# Mutating a minibinder against a Castellaniella histidine phosphatase family protein

The target was a histidine phosphatase family protein from Castellaniella.

Target sequence: MAMSNNPRTGSAVPSQGPRLLLIRHTAPEIAPGLCYGRLDIPARPQELDAWLADWDSGRHPGQPWAGYRQVLSSPAQRCRTLAIALAQRLGLPLHIDPAWQEMDFGAWEGQSWDAIGQPAIDAWAADPLDFAPGDGESACAMAQRVVAAYAAWRLQGQDTILVTHGGVIRLLQVWHAVLPANGPAPDQAALQSACRQALDQAPPPCGGLLLLEPSPAP

Starting binder: MVTKEEVAEVVKRIGNLTLKEDDIIIDGDNIYLTFRAPEDSDLQEESSRLRIKITMIAGVFWAKGYDVSFNVNLRVGDKFKKFEISKDNIDYQ

Backbone model:
């Protein structure tokens, strides 16, 4: 039944559109309770090594690793080192793109939440879409760059593994689910609605995987 | 060990939120908080605002060396949302 709607050929080929496997970087090497997003913190070596050992042992079950054509990654060390290791294991090309970076927290980067303080936290909570923590990025500004990169990936049409961050993953989860099956790029109102929904989503844990099932192509 | 008094203090100081002792339950490393917003509040907006604040409150306890998770129940009239904040599932990072 679903195969009759293949937009490219009309054949009995499986689901249309490419798969996107999201991987959240493993735990970073930073003291707990500090703010970070754009700050280039490496992954803890023990956590990265354990994740890769689990991968080598087949302990990431239920994930179809066959058929992927590329690995994409945020430039952050905590993403890039995992992405390099995985691309080597799978024999896939790797592309680094700043569009997949976590939200930029500006001047808040590296500070404890005590040091940032209640008035700044209240300002952020009162306008979570448009307030830019630390004069970095607002949630909407981050969403604009991520959605643009997602659209470019969709047009490329390749099954892809993306190593990125919690904020990016929760946005992509929402955006992928609400994207019109056969429509043009959604308008700004759709973007703002997705941002608002994403603020209510929990990302997977560090090192966690999330497969976005292929969506129908036009 | 984290106490209800310490939780209420940080919630007030960092979040500008007031909790009664009965709204705080501590079970080992799991802290359960109940918040109530006015019945005419938008549940999704209040939830998003609260997630931001609880993430920062959790960060204060993590910086002190506590490995605690916060389990939040937000109530708006008869509606509710639940969410968890832990070191592994921080919304941003």

All structures and binding effects described here were computed, not measured.

## p.Arg51Glu and p.Ala63Lys

In the binder's second helix, Arg51 touched target Asp200 and hydrogen-bonded to the Gln201 backbone, while Ala63 grazed target Pro32 and Gly33. Together, these mutations were predicted to weaken binding greatly, and the starting design remained the template. No reliable bound arrangement emerged. Glutamate may have repelled Asp200, but either mutation could have been responsible.

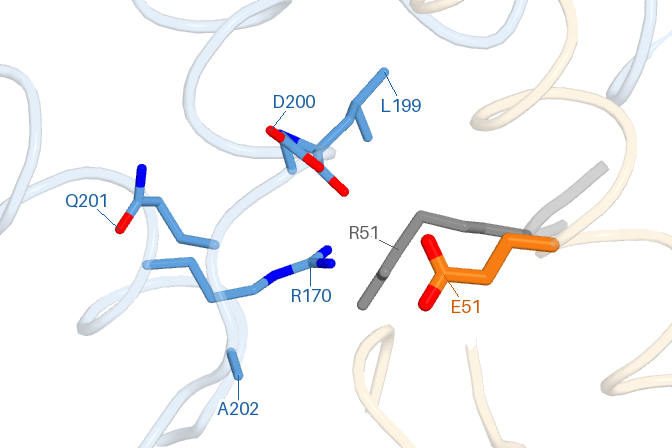
p.Arg51Glu near target Arg170 and Asp200, with the old side chain gray, the new one orange and target residues blue. In every panel, a dashed line is a polar contact in that particular model; the text goes by what most predictions agree on, which may be fewer bonds.

## p.Ile52Val and p.Gln93Met

The binder's helical Ile52 lay against target Trp124, Ala125 and Pro128. Its terminal Gln93 hydrogen-bonded to target Arg24, His25, Leu34, Tyr36, Glu102 and Gly166. The pair was expected to lower affinity and was dropped. Val52 kept the same neighbors, whereas Met93 traded those bonds for contact with target Gly33 and Trp113, suggesting that the tail lost a polar anchor.

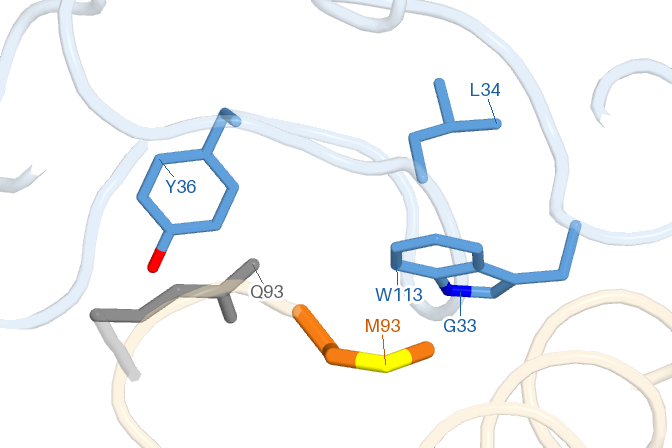
p.Gln93Met near target Gly33, Tyr36 and Trp113, with the old binder overlaid on the new pose.

## p.Gln93Asn

Binder Gln93 bonded to the backbones of target Leu34 and Tyr36, and also made bonds through its own backbone. Here is what shortening it did in the prediction: it kept affinity about the same. Asn93 lost the Leu34 and Tyr36 bonds but preserved those from its backbone, which apparently sufficed. The template kept glutamine.

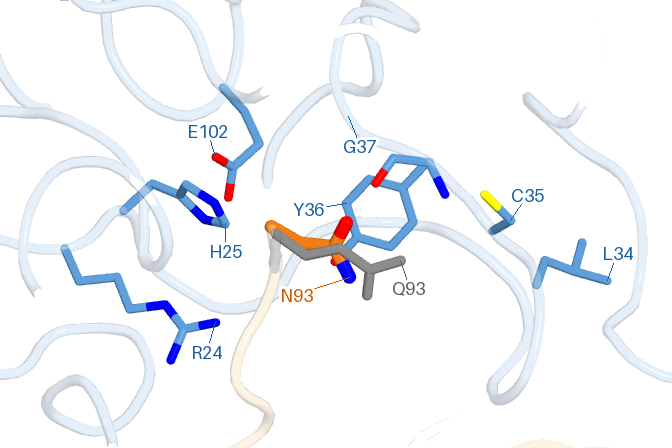
p.Gln93Asn among target Arg24, His25, Tyr36 and Glu102.

## p.Arg13Phe and p.Tyr92Leu

Arg13, in the binder's first helix, formed a salt bridge with target Asp114. Tyr92, in the tail, nestled against target Met103, Phe105, Trp124 and Arg170. This variant was thought to leave the binder less able to bind, and was discarded. Phe13 lost the bridge and Leu92 retained only Trp124; either loss could have mattered.

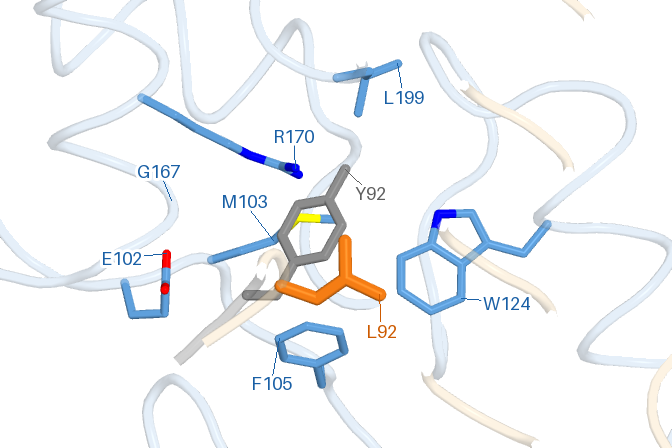
p.Tyr92Leu near target Met103, Phe105, Trp124 and Arg170.

## p.Arg51Val

Binder Arg51 reached target Asp200 and Gln201, though it also sat near the like-charged Arg170. Valine weakened predicted binding and was not kept. It only brushed target Leu199 and Asp200, so arginine's reach and hydrogen bonding probably outweighed any repulsion.

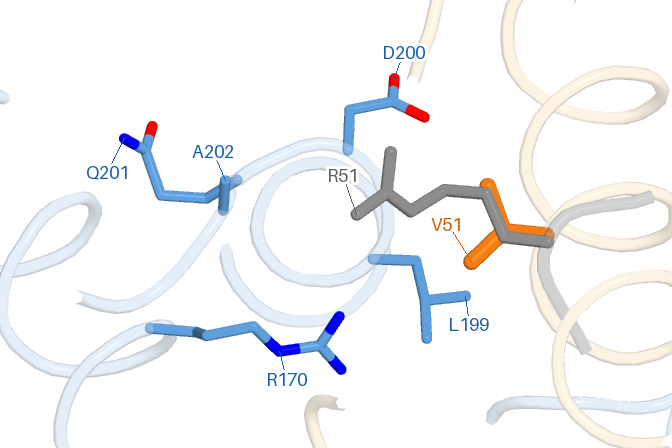
p.Arg51Val near target Arg170, Asp200 and Gln201.

## p.Asp91Pro

Asp91, in the binder's tail, made a salt bridge with target Arg170 and a backbone hydrogen bond with Gly167. Proline was expected to raise affinity, and this variant became the template. The bridge vanished, but the backbone bond and contact with Arg170 survived, and binder Arg51 gained a bond to the target's Asp200 backbone. Proline restricts backbone motion and may have held the tail in its bound shape.

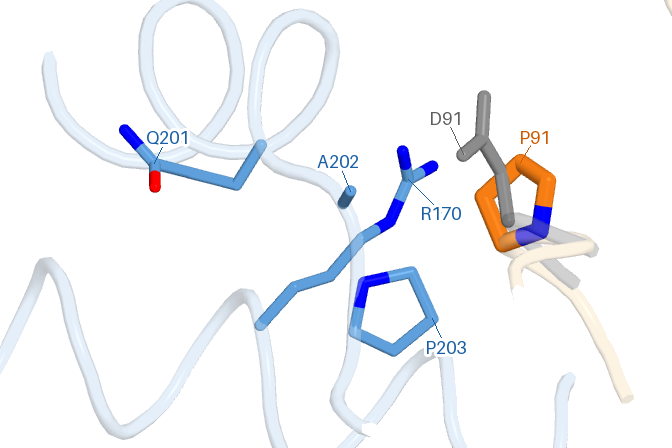
p.Asp91Pro beside target Arg170 and Pro203.

## p.Asn89Asp

The binder's loop residue Asn89 skimmed target Arg24, Ala202 and Pro203. Here the mutation kept computed affinity roughly unchanged, so the template stood. Asp89 also made only glancing contact, and its charge seemingly found no partner.

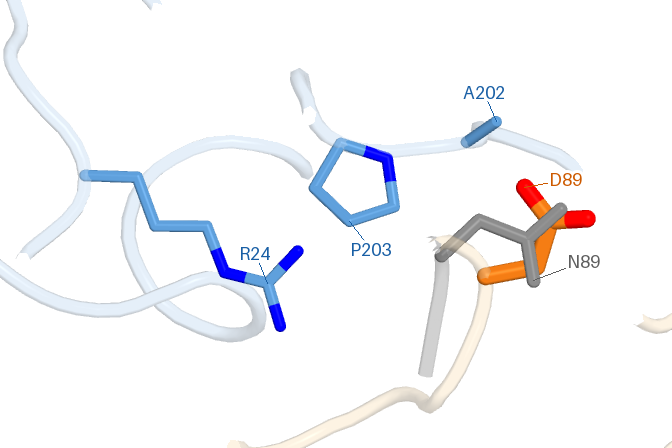
p.Asn89Asp near target Arg24, Ala202 and Pro203.

## p.Val10Ile

Val10, in the binder's first helix, had no lasting contact with the target. The variant was thought to bind about as well as the template and was not adopted. Ile10 likewise stayed clear of the interface, which probably explained the result.

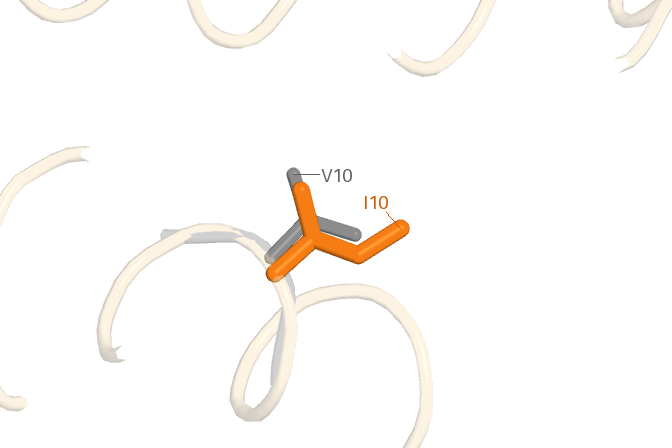
p.Val10Ile, with no target residue close enough to draw.

## p.Ser47His

Ser47, in the binder's second helix, hydrogen-bonded to target Asp200. Histidine left predicted binding essentially unchanged and was not retained. It preserved the bond and leaned on Asp200, but contacts slipped elsewhere, perhaps cancelling any gain.

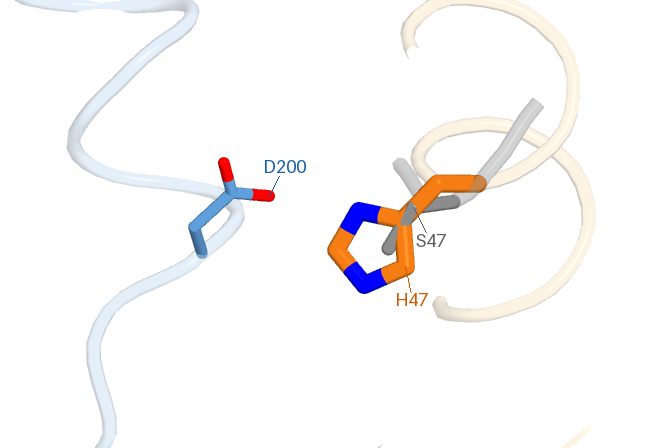
p.Ser47His beside target Asp200.

## p.Ser48Ile

Next along the helix, binder Ser48 touched target Leu199 and hydrogen-bonded to Asp200. Isoleucine was expected to raise affinity and joined Pro91 in the template. It gave up the bond but fitted against target Pro128, Arg196, Leu199 and Asp200. The larger nonpolar side chain probably buried surface that serine had left uncovered.

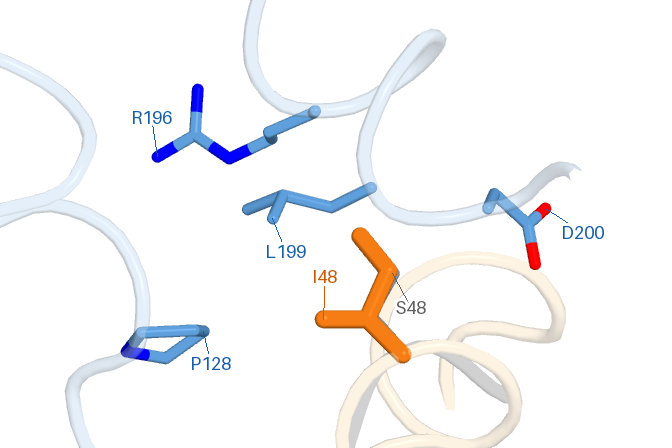
p.Ser48Ile among target Pro128, Arg196, Leu199 and Asp200.

## p.Arg51Gln

By now, binder Arg51 formed a salt bridge and a hydrogen bond with target Asp200 and rested on Gln201. Here is what glutamine did: it lowered predicted affinity, so arginine stayed. Gln51 settled on target Leu199, and binder Gln44, Ser47 and Ile48 also lost hold of Asp200. A long, positive side chain seemed to organize this patch.

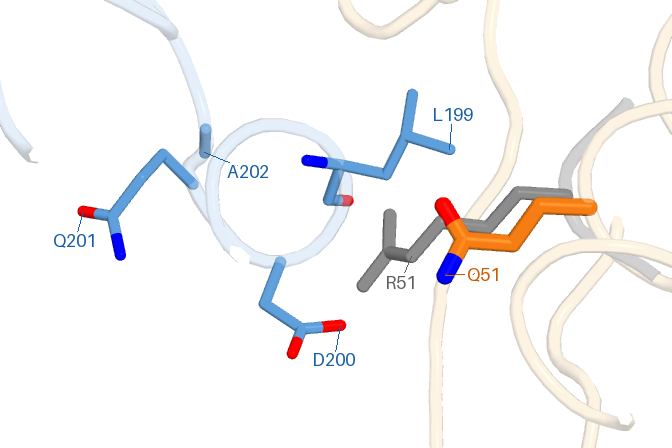
p.Arg51Gln near target Leu199, Asp200 and Gln201.

## p.Lys87Arg

The binder's loop residue Lys87 lay against target Pro32. The arginine variant was thought to be about equally able to bind, and the template kept lysine. Arg87 made the same contact, as might be expected of another long, positive side chain.

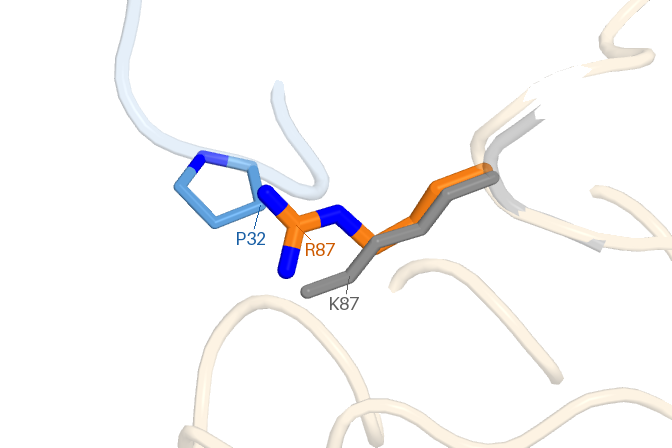
p.Lys87Arg beside target Pro32.

## p.Ile52Phe

Binder Ile52 sat against target Trp124 and Ala125. Phenylalanine was predicted to weaken binding and was set aside. It additionally reached target Pro128 and Leu199, but binder Gln44, Ser47 and Ile48 lost contact with Asp200. The ring may have nudged the helix out of position.

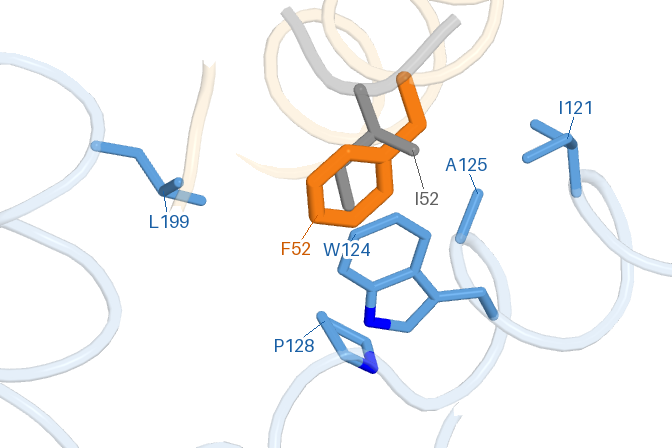
p.Ile52Phe among target Trp124, Ala125, Pro128 and Leu199.

## p.Met56Ala and p.Ile90Tyr

Met56, in the binder's second helix, touched target Trp113, Ile121 and Trp124, while Ile90 in the tail bonded through its backbone to target Arg24. Together, the mutations were expected to raise affinity, and both entered the template. Ala56 still touched Trp113 and Ile121; Tyr90 kept the Arg24 bond and added one to Trp113. Alanine may have made room for tyrosine, although neither was tested alone.

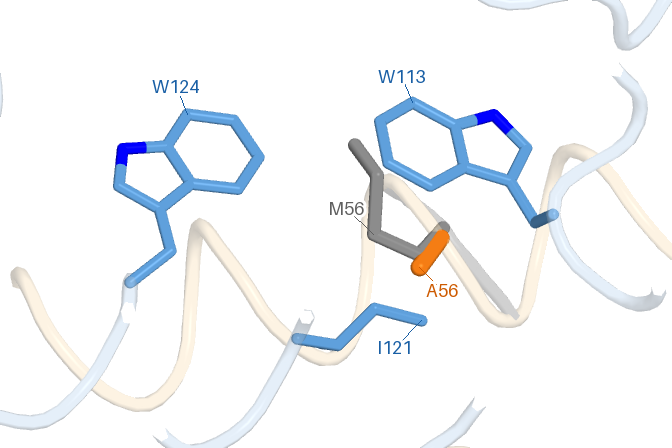
p.Met56Ala near target Trp113, Ile121 and Trp124.

## p.Ile14Asp and p.Arg49Trp

Ile14, in the binder's first helix, rested on target Asp114, and Arg49, in the second, on target Ala125. Here the pair lowered computed affinity and was dropped. Trp49 kept the Ala125 contact, while Asp14 placed a negative charge beside Asp114. Repulsion was plausible, though the two effects were not separated.

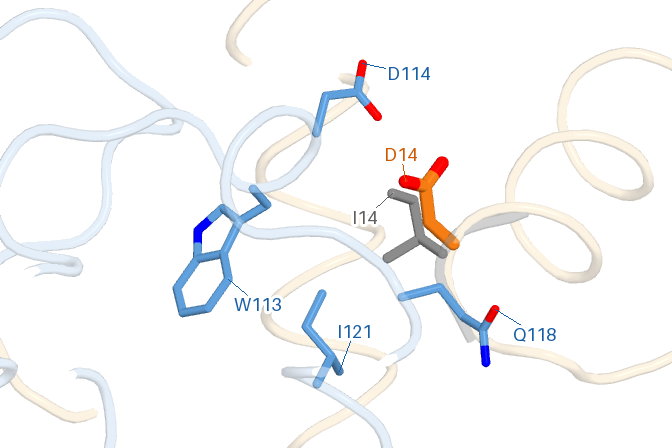
p.Ile14Asp near target Trp113, Asp114 and Gln118.

## p.Thr55Leu and p.Ala63Met

In the binder's second helix, Thr55 grazed target Trp113, and Ala63 grazed target Pro32 and Gly33. This variant was thought to bind about as well as the template, which stayed. Leu55 met target Trp113 and Trp124, and Met63 met Gly33 and Leu34, while binder Val60 left target Asp114. The contacts did not clearly explain why extra packing brought no gain.

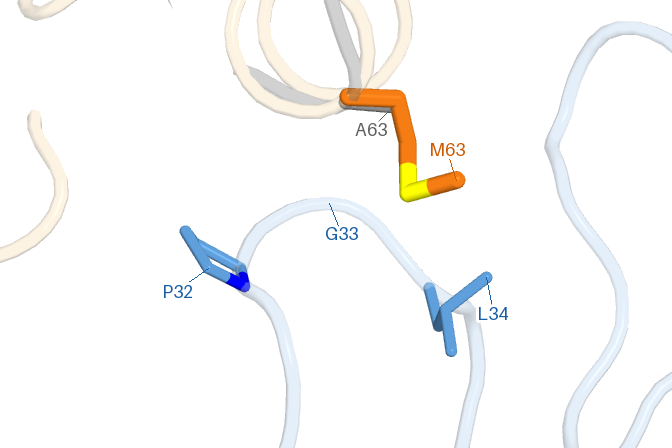
p.Ala63Met near target Pro32, Gly33 and Leu34.

## p.Ala56Trp

Binder Ala56 touched target Trp113 and Ile121. Tryptophan was predicted to weaken binding greatly and was rejected. It also reached target Trp108, Ile116 and Trp124, yet its bulk probably crowded a site that, with binder Tyr90 present, suited a small residue.

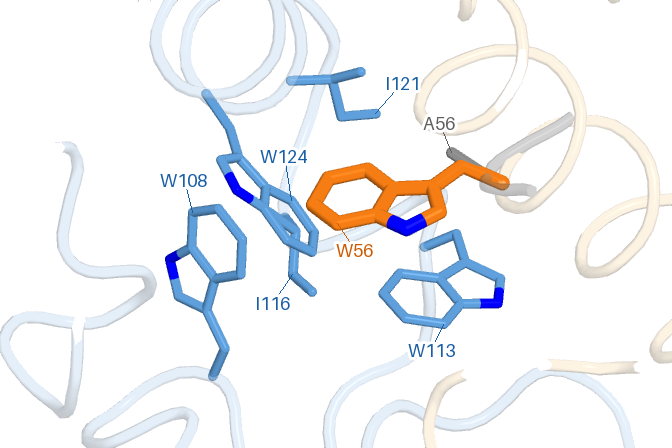
p.Ala56Trp among target Trp108, Trp113, Ile116, Ile121 and Trp124.

## What this target wants from a binder

The best design combined p.Ser48Ile, p.Met56Ala, p.Ile90Tyr and p.Asp91Pro. It was predicted to bind far better than the starting design, with a confidently modelled interface.

Final binder: MVTKEEVAEVVKRIGNLTLKEDDIIIDGDNIYLTFRAPEDSDLQEESIRLRIKITAIAGVFWAKGYDVSFNVNLRVGDKFKKFEISKDNYPYQ

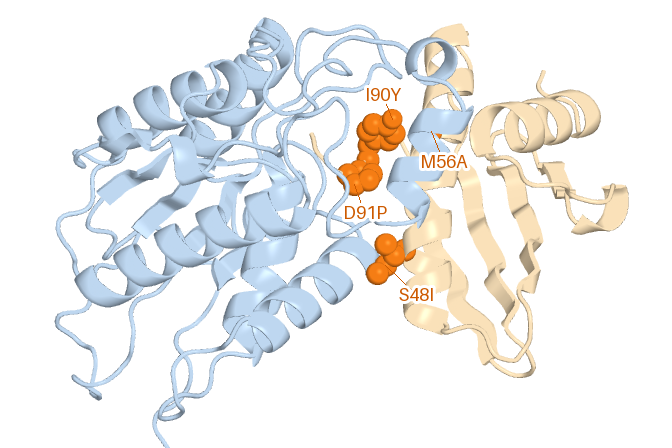
The final complex, with the target pale blue, the binder pale orange and mutated side chains as orange spheres.

The predictions favored an interface carried by the binder's second helix and tail. In the helix, they preferred nonpolar Ile48 against target Pro128 and Leu199, positive Arg51 at target Asp200 with a hydrogen-bonding residue at 47, and medium-sized Ile52 against target Trp124. Small Ala56 was favored together with Tyr90, which bonded to target Trp113.

In the tail, they favored rigid Pro91 and an amide, glutamine or asparagine, at 93. Aromatic Tyr92 against target Met103, Phe105 and Trp124, and Arg13 and Ile14 at target Asp114, also looked worth keeping, although each was changed only in a paired variant.

The predictions argued against losing arginine at 51, placing large rings at 52 or 56 and, less certainly, putting acidic residues beside target Asp114 or Asp200. Extra contacts alone did not reliably improve predicted affinity.